Researcher: The nanobody covers a mostly helical surface, with adjoining loops, on a copper chaperone from Sphingobacteriales.

The target is: MENFNHVLLFKTNISCDADKALVCAMLGDRPGVEKWSVDTEDEDCVLRIVSYTLRHQEIIELINYHGYECRELI

The starting binder is: QLQLVESGGGLVQAGGSLRLSCTASGSPYAMGWFRQGPGKEREFVAVIIVRDGTTYYVDSVKGRFTISRDNAKNTLYLQMNSLKSEDTAVYYCAAYSASPPNNGWYWGKGTRVTVSS

Modeller: Every structure here, and every gain, loss or lack of change, is a computed estimate rather than a measurement. Numbering runs sequentially along each chain, with no antibody scheme.

Researcher: Take Ile49Leu/Tyr96Lys/Ala98Ile. Binder Ile49 rests on target Ala25, Tyr96 meets target Leu22 and Tyr68 and hydrogen-bonds to the His66 backbone, and Ala98 has no lasting contact.

Modeller: This mutant ranks far better and becomes the reference. In a shifted pose, Leu49 meets target Tyr65 and His66, Ile98 reaches target Gly67, and Lys96 forms a salt bridge with target Asp19 while touching Tyr68. The charge pairing plausibly helps, though the substitutions share the credit.

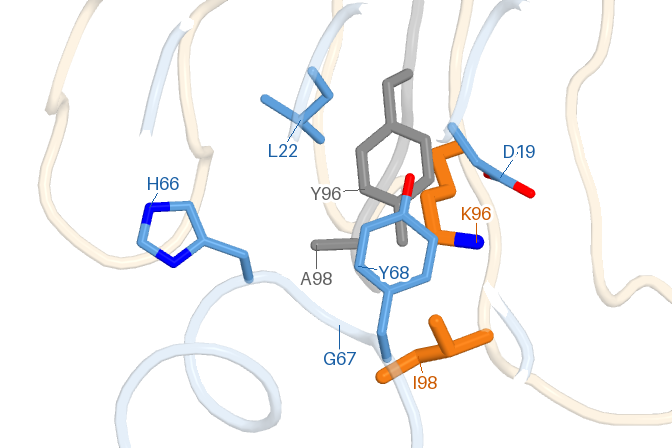
Tyr96Lys/Ala98Ile near target Asp19, Gly67 and Tyr68, with old side chains gray, new ones orange and target residues blue. Dashes in these pictures mark polar contacts in a single prediction; a bond that most other predictions lack is treated as absent in the text.

Researcher: What about Tyr29Asn/Lys96Ala/Ile98Val? Besides those new contacts at 96 and 98, it involves binder Tyr29, which lies along target Tyr65, His66 and Gly67 and hydrogen-bonds to the Tyr65 backbone.

Modeller: Computed binding goes down sharply, and no reliable pose emerges. Alanine cannot keep the salt bridge, which is one possible cause.

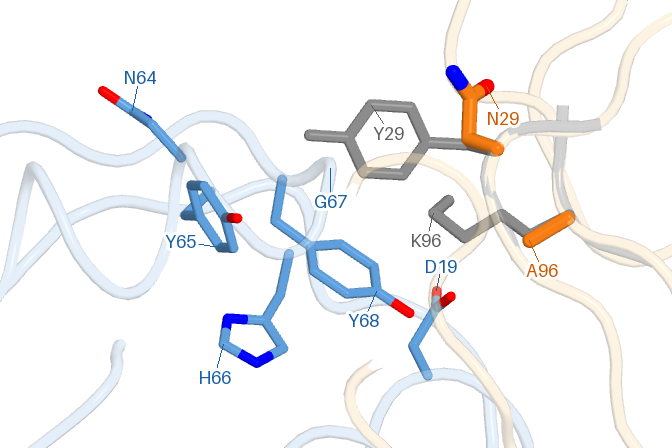
Tyr29Asn/Lys96Ala laid onto the earlier pose, near target Asp19, Tyr65 and Tyr68.

Researcher: And Leu49Tyr/Arg51Phe/Trp105Ile? Leu49 and Arg51 both touch target Tyr65, while Trp105 covers target Ala18 and hydrogen-bonds to Asp19.

Modeller: It ranks far worse, with no dependable placement. Two new rings may crowd target Tyr65, and isoleucine lacks tryptophan's hydrogen-bond donor.

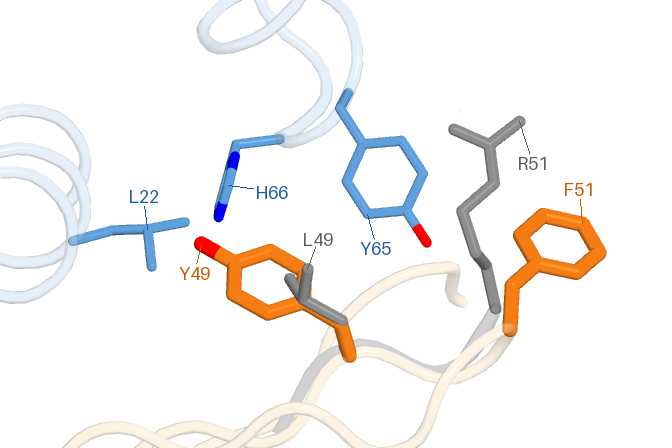
Leu49Tyr/Arg51Phe overlaid on the earlier pose, beside target Leu22, Tyr65 and His66.

Researcher: Thr54Ser changes a residue with no stable target contact.

Modeller: The predicted loss is large. Serine makes no steady contact either, but Tyr29 and Leu49 lose their packing against target Tyr65, and Tyr56 leaves target Leu22. The contacts don't explain how one methyl group does this.

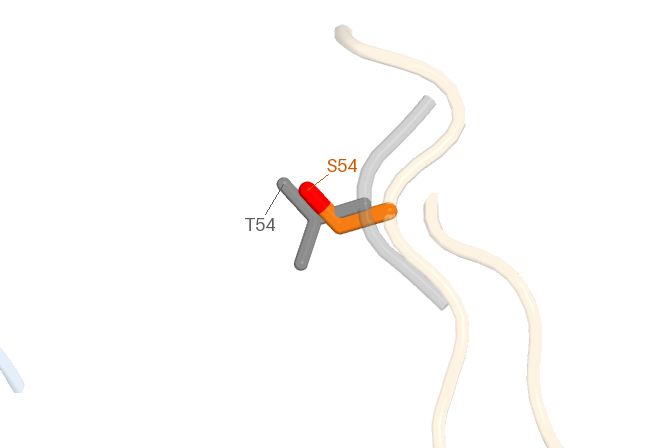
Thr54Ser, with no target residue close enough to draw.

Researcher: How does Tyr29Thr/Val47Trp/Ile98Thr fare? Val47 touches target Leu22, and the other two share target Gly67.

Modeller: It comes out far behind in the prediction. The binder shifts, with Trp47 on target Ala21, Leu22 and Ala25, and both threonines on target His66. Leu49 moves from target Tyr65 and His66 to Ala25 and Met26, perhaps displaced by the bulky tryptophan.

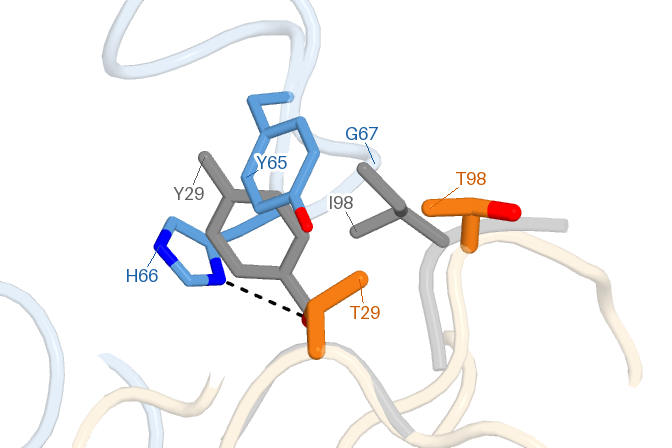
Tyr29Thr/Ile98Thr near target Tyr65, His66 and Gly67, with the old binder laid onto the new pose.

Researcher: Consider Leu49Phe/Tyr56Ile/Trp105Phe. Tyr56 spans target Leu22, Ala25 and Met26 and hydrogen-bonds to His66. Leu49 also touches that histidine, and Trp105 bonds to target Asp19.

Modeller: This is expected to hurt badly, and the pose is uncertain. Neither replacement at 56 or 105 can make the old side-chain hydrogen bond, which may contribute.

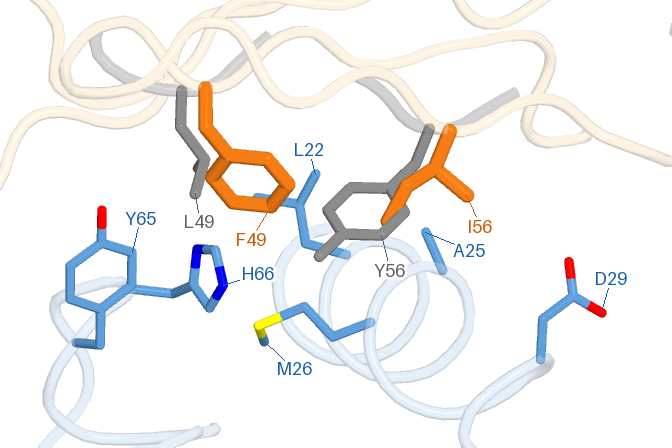
Tyr56Ile/Leu49Phe near target Leu22, Ala25, Tyr65 and His66.

Researcher: And Leu49Asp alone, where leucine lies against target Tyr65 and His66?

Modeller: It ranks far worse. Aspartate only grazes those rings, and binder Tyr56 loses its hydrogen bond to target His66. A short, charged group that prefers water probably suits this spot less than a hydrocarbon does.

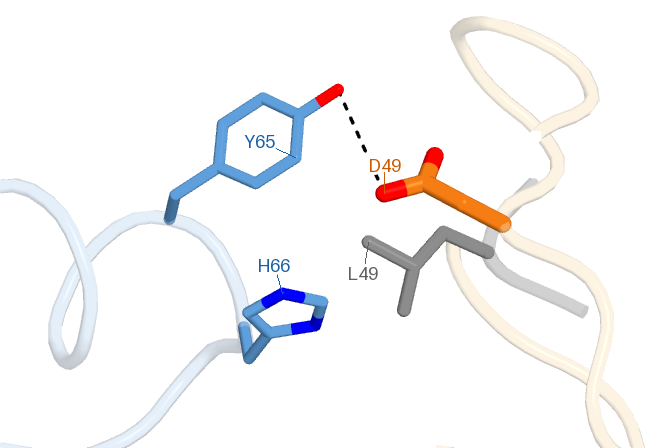
Leu49Asp beside target Tyr65 and His66.

Researcher: What does Tyr29Asn do alone, removing the ring along target Tyr65, His66 and Gly67?

Modeller: Computed binding goes up greatly, making this the new reference. Asn29 hardly reaches target His66, but the binder resettles, bringing Ala30 and Leu49 onto target Leu22 and Val47 onto target Ala21. The gain may come from that fit against the helix. The earlier loss with Tyr29Asn therefore likely involved its companion substitutions.

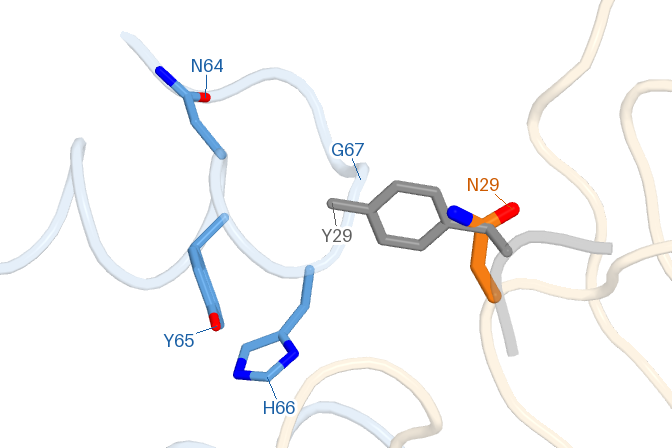
Tyr29Asn near target Asn64, Tyr65, His66 and Gly67.

Researcher: In Pro101Gly/Asn103Lys/Trp105Glu, only Trp105 has steady contacts, covering target Ala18 and Leu22 and bonding to Asp19.

Modeller: That brings a large predicted loss, with no trustworthy pose. Glutamate may be repelled by target Asp19, and glycine could loosen the binder's loop.

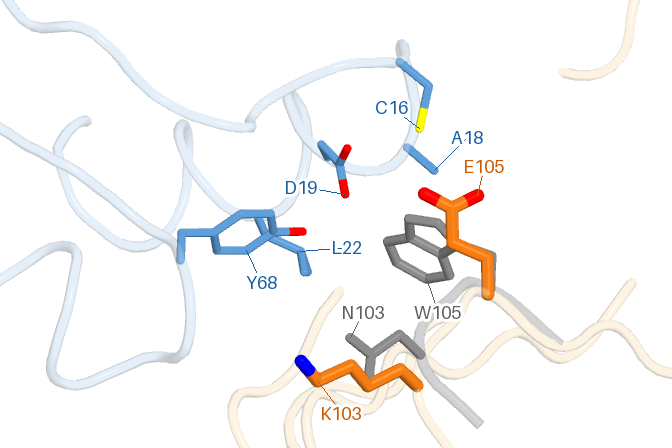
Trp105Glu/Asn103Lys laid onto the earlier pose, near target Ala18, Asp19 and Leu22.

Researcher: Lys96Ile replaces the lysine that pairs with target Asp19 and lies against Leu22 and Tyr68.

Modeller: The mutant ranks far worse and cannot be placed reliably. This isolates the lysine, whose likely value is a long nonpolar stem for packing, tipped with a charge for the aspartate.

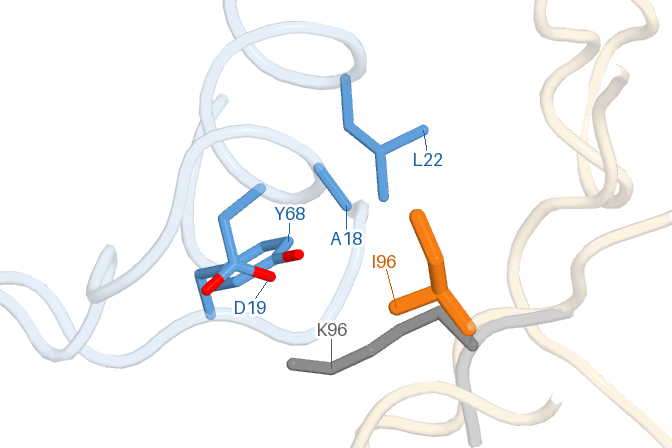
Lys96Ile overlaid on the earlier pose, beside target Asp19, Leu22 and Tyr68.

Researcher: What of Ala30Gly/Lys96Ile/Asn103Lys? Ala30, like Lys96, touches target Leu22, while Asn103 has no regular partner.

Modeller: It comes out behind in the prediction. Gly30 and Ile96 scarcely reach the target, and the salt bridge is gone, probably explaining the loss. Why it is milder than with Lys96Ile alone is unclear from the contacts.

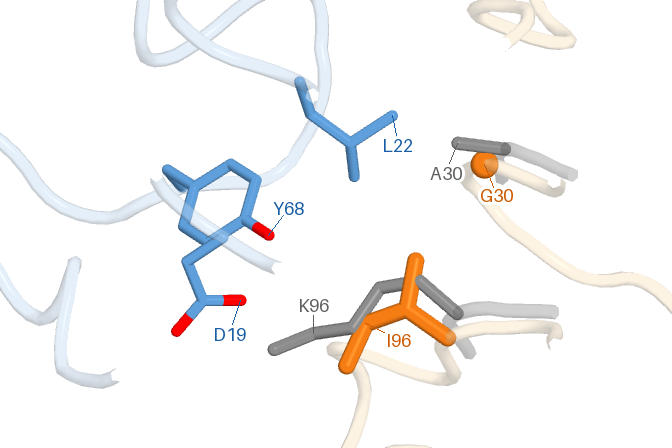
Lys96Ile/Ala30Gly near target Asp19, Leu22 and Tyr68.

Researcher: And Lys96Ile/Asn103Lys/Trp105Glu, which changes both partners of target Asp19?

Modeller: Computed binding goes down steeply. Ile96 meets target Ala18 and Leu22, and Glu105 touches target Ala18, but neither bonds to the aspartate. New contacts from Tyr56 to target Gly28 and Asp29 apparently cannot compensate.

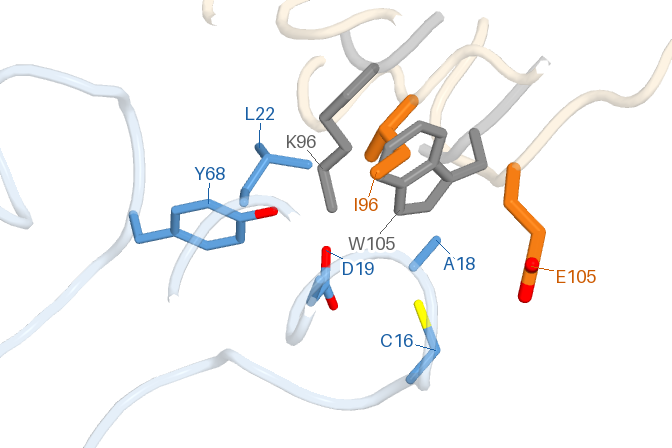
Lys96Ile/Trp105Glu near target Ala18, Asp19 and Leu22.

Researcher: How about Thr54Ser on this reference, where threonine touches target Ala25?

Modeller: It ranks worse. Serine only brushes that alanine. Lost methyl packing may matter here, but cannot explain the earlier loss, when threonine had no steady contact.

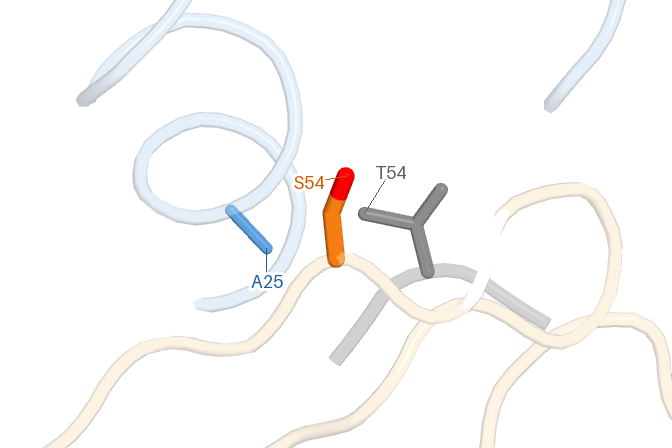
Thr54Ser beside target Ala25.

Researcher: Take Arg51Asn/Asp52Arg/Ile98Asp. Arg51 and Asp52 touch target Tyr65, the arginine bonding to its backbone, and Ile98 rests on target Gly67.

Modeller: The predicted loss is large. Asn51 and Arg52 still meet target Tyr65, the latter with a backbone hydrogen bond, but Asp98 nearly loses target Gly67. Contacts with target Ala21, Ala25 and Met26 also thin out, so poorer packing is a plausible cause.

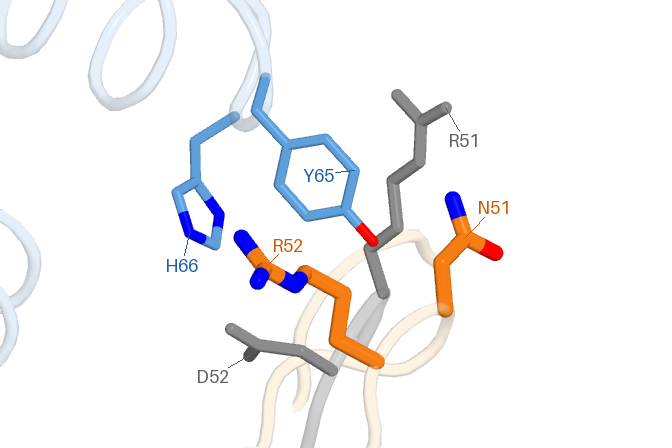
Arg51Asn/Asp52Arg beside target Tyr65 and His66.

Researcher: What about Asn103Lys alone, at a position without a steady contact?

Modeller: It ranks about the same, and the reference stays. Lysine finds no partner either, suggesting that the losses in mutants containing it came mainly from their other substitutions.

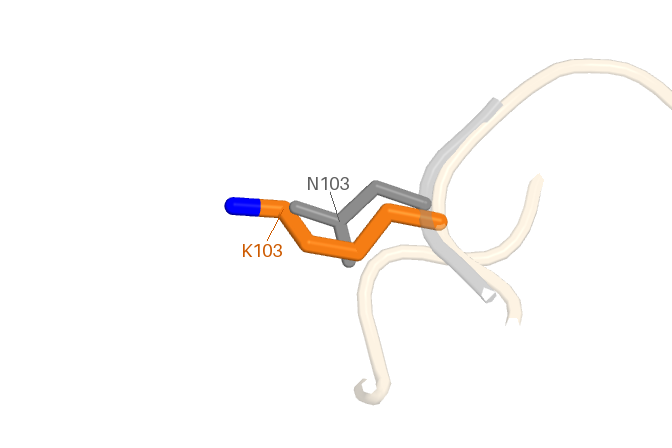
Asn103Lys, with no target residue near enough to show.

Researcher: And Ala30Val/Arg51Tyr/Asp52Asn? Ala30 sits on target Leu22, the other two on target Tyr65.

Modeller: It falls far behind in the prediction. Val30 and Tyr51 keep those partners, but the arginine's hydrogen bond disappears and Asn52 disengages. Leu49 leaves target Leu22 and Met26, perhaps because the new shapes hold the binder off the helix.

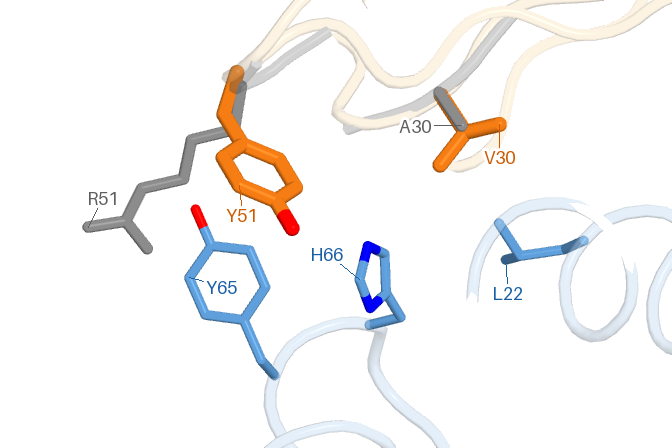
Arg51Tyr/Ala30Val near target Leu22, Tyr65 and His66, with the old binder laid onto the new pose.

Researcher: Consider Asn29Gly/Tyr56His/Lys96Ala. Asn29 skims target His66, Tyr56 covers target Cys24 and Ala25, and Lys96 pairs with target Asp19.

Modeller: It is expected to hurt considerably. His56 keeps the tyrosine's partners, Gly29 has none, and Ala96 just grazes target Leu22. The missing salt bridge is the likeliest cause, though it is not isolated here.

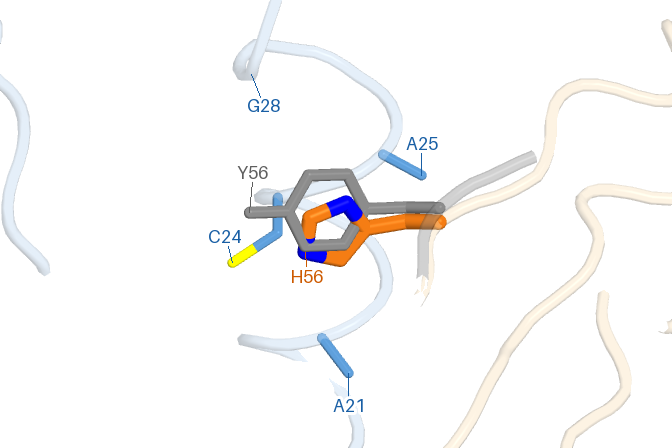
Tyr56His near target Ala21, Cys24, Ala25 and Gly28.

Researcher: Which design is best overall?

Modeller: The one carrying Tyr29Asn/Ile49Leu/Tyr96Lys/Ala98Ile, which ranks far better than the start and has a confidently predicted interface.

Its sequence is: QLQLVESGGGLVQAGGSLRLSCTASGSPNAMGWFRQGPGKEREFVAVILVRDGTTYYVDSVKGRFTISRDNAKNTLYLQMNSLKSEDTAVYYCAAKSISPPNNGWYWGKGTRVTVSS

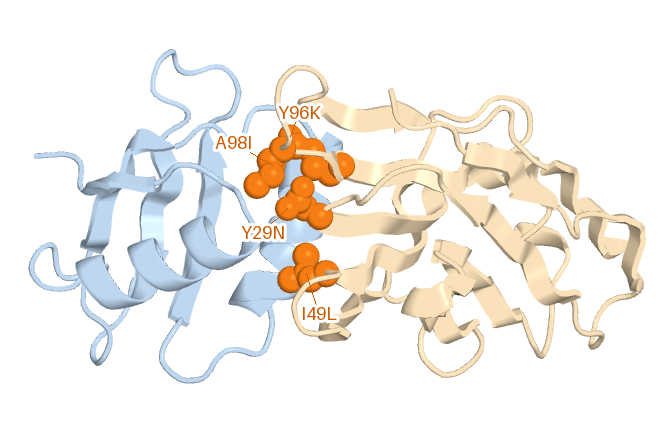
The final complex, with the target pale blue, the binder pale orange and side chains that differ from the start as orange spheres.

Researcher: So what does this target want from a binder?

Modeller: The predictions favor nonpolar cover for the target helix from Ala18 to Met26, supplied by binder Ala30, Phe34, Phe44, Val47, Leu49, Thr54, Tyr56, Trp105 and Trp107. They also favor two partners for target Asp19: a long, positive side chain at binder position 96 and an aromatic hydrogen-bond donor at 105. Alongside, binder Arg51 and Asp52 meet target Tyr65, and hydrophobic Ile98 covers target Gly67.

Single substitutions give the firmest guidance, favoring lysine over isoleucine at 96, leucine over aspartate at 49, threonine over serine at 54, and the smaller asparagine over tyrosine at 29. Combined substitutions suggest, less certainly, avoiding large rings at 47, 49 and 51, and negative charge at 98 or 105.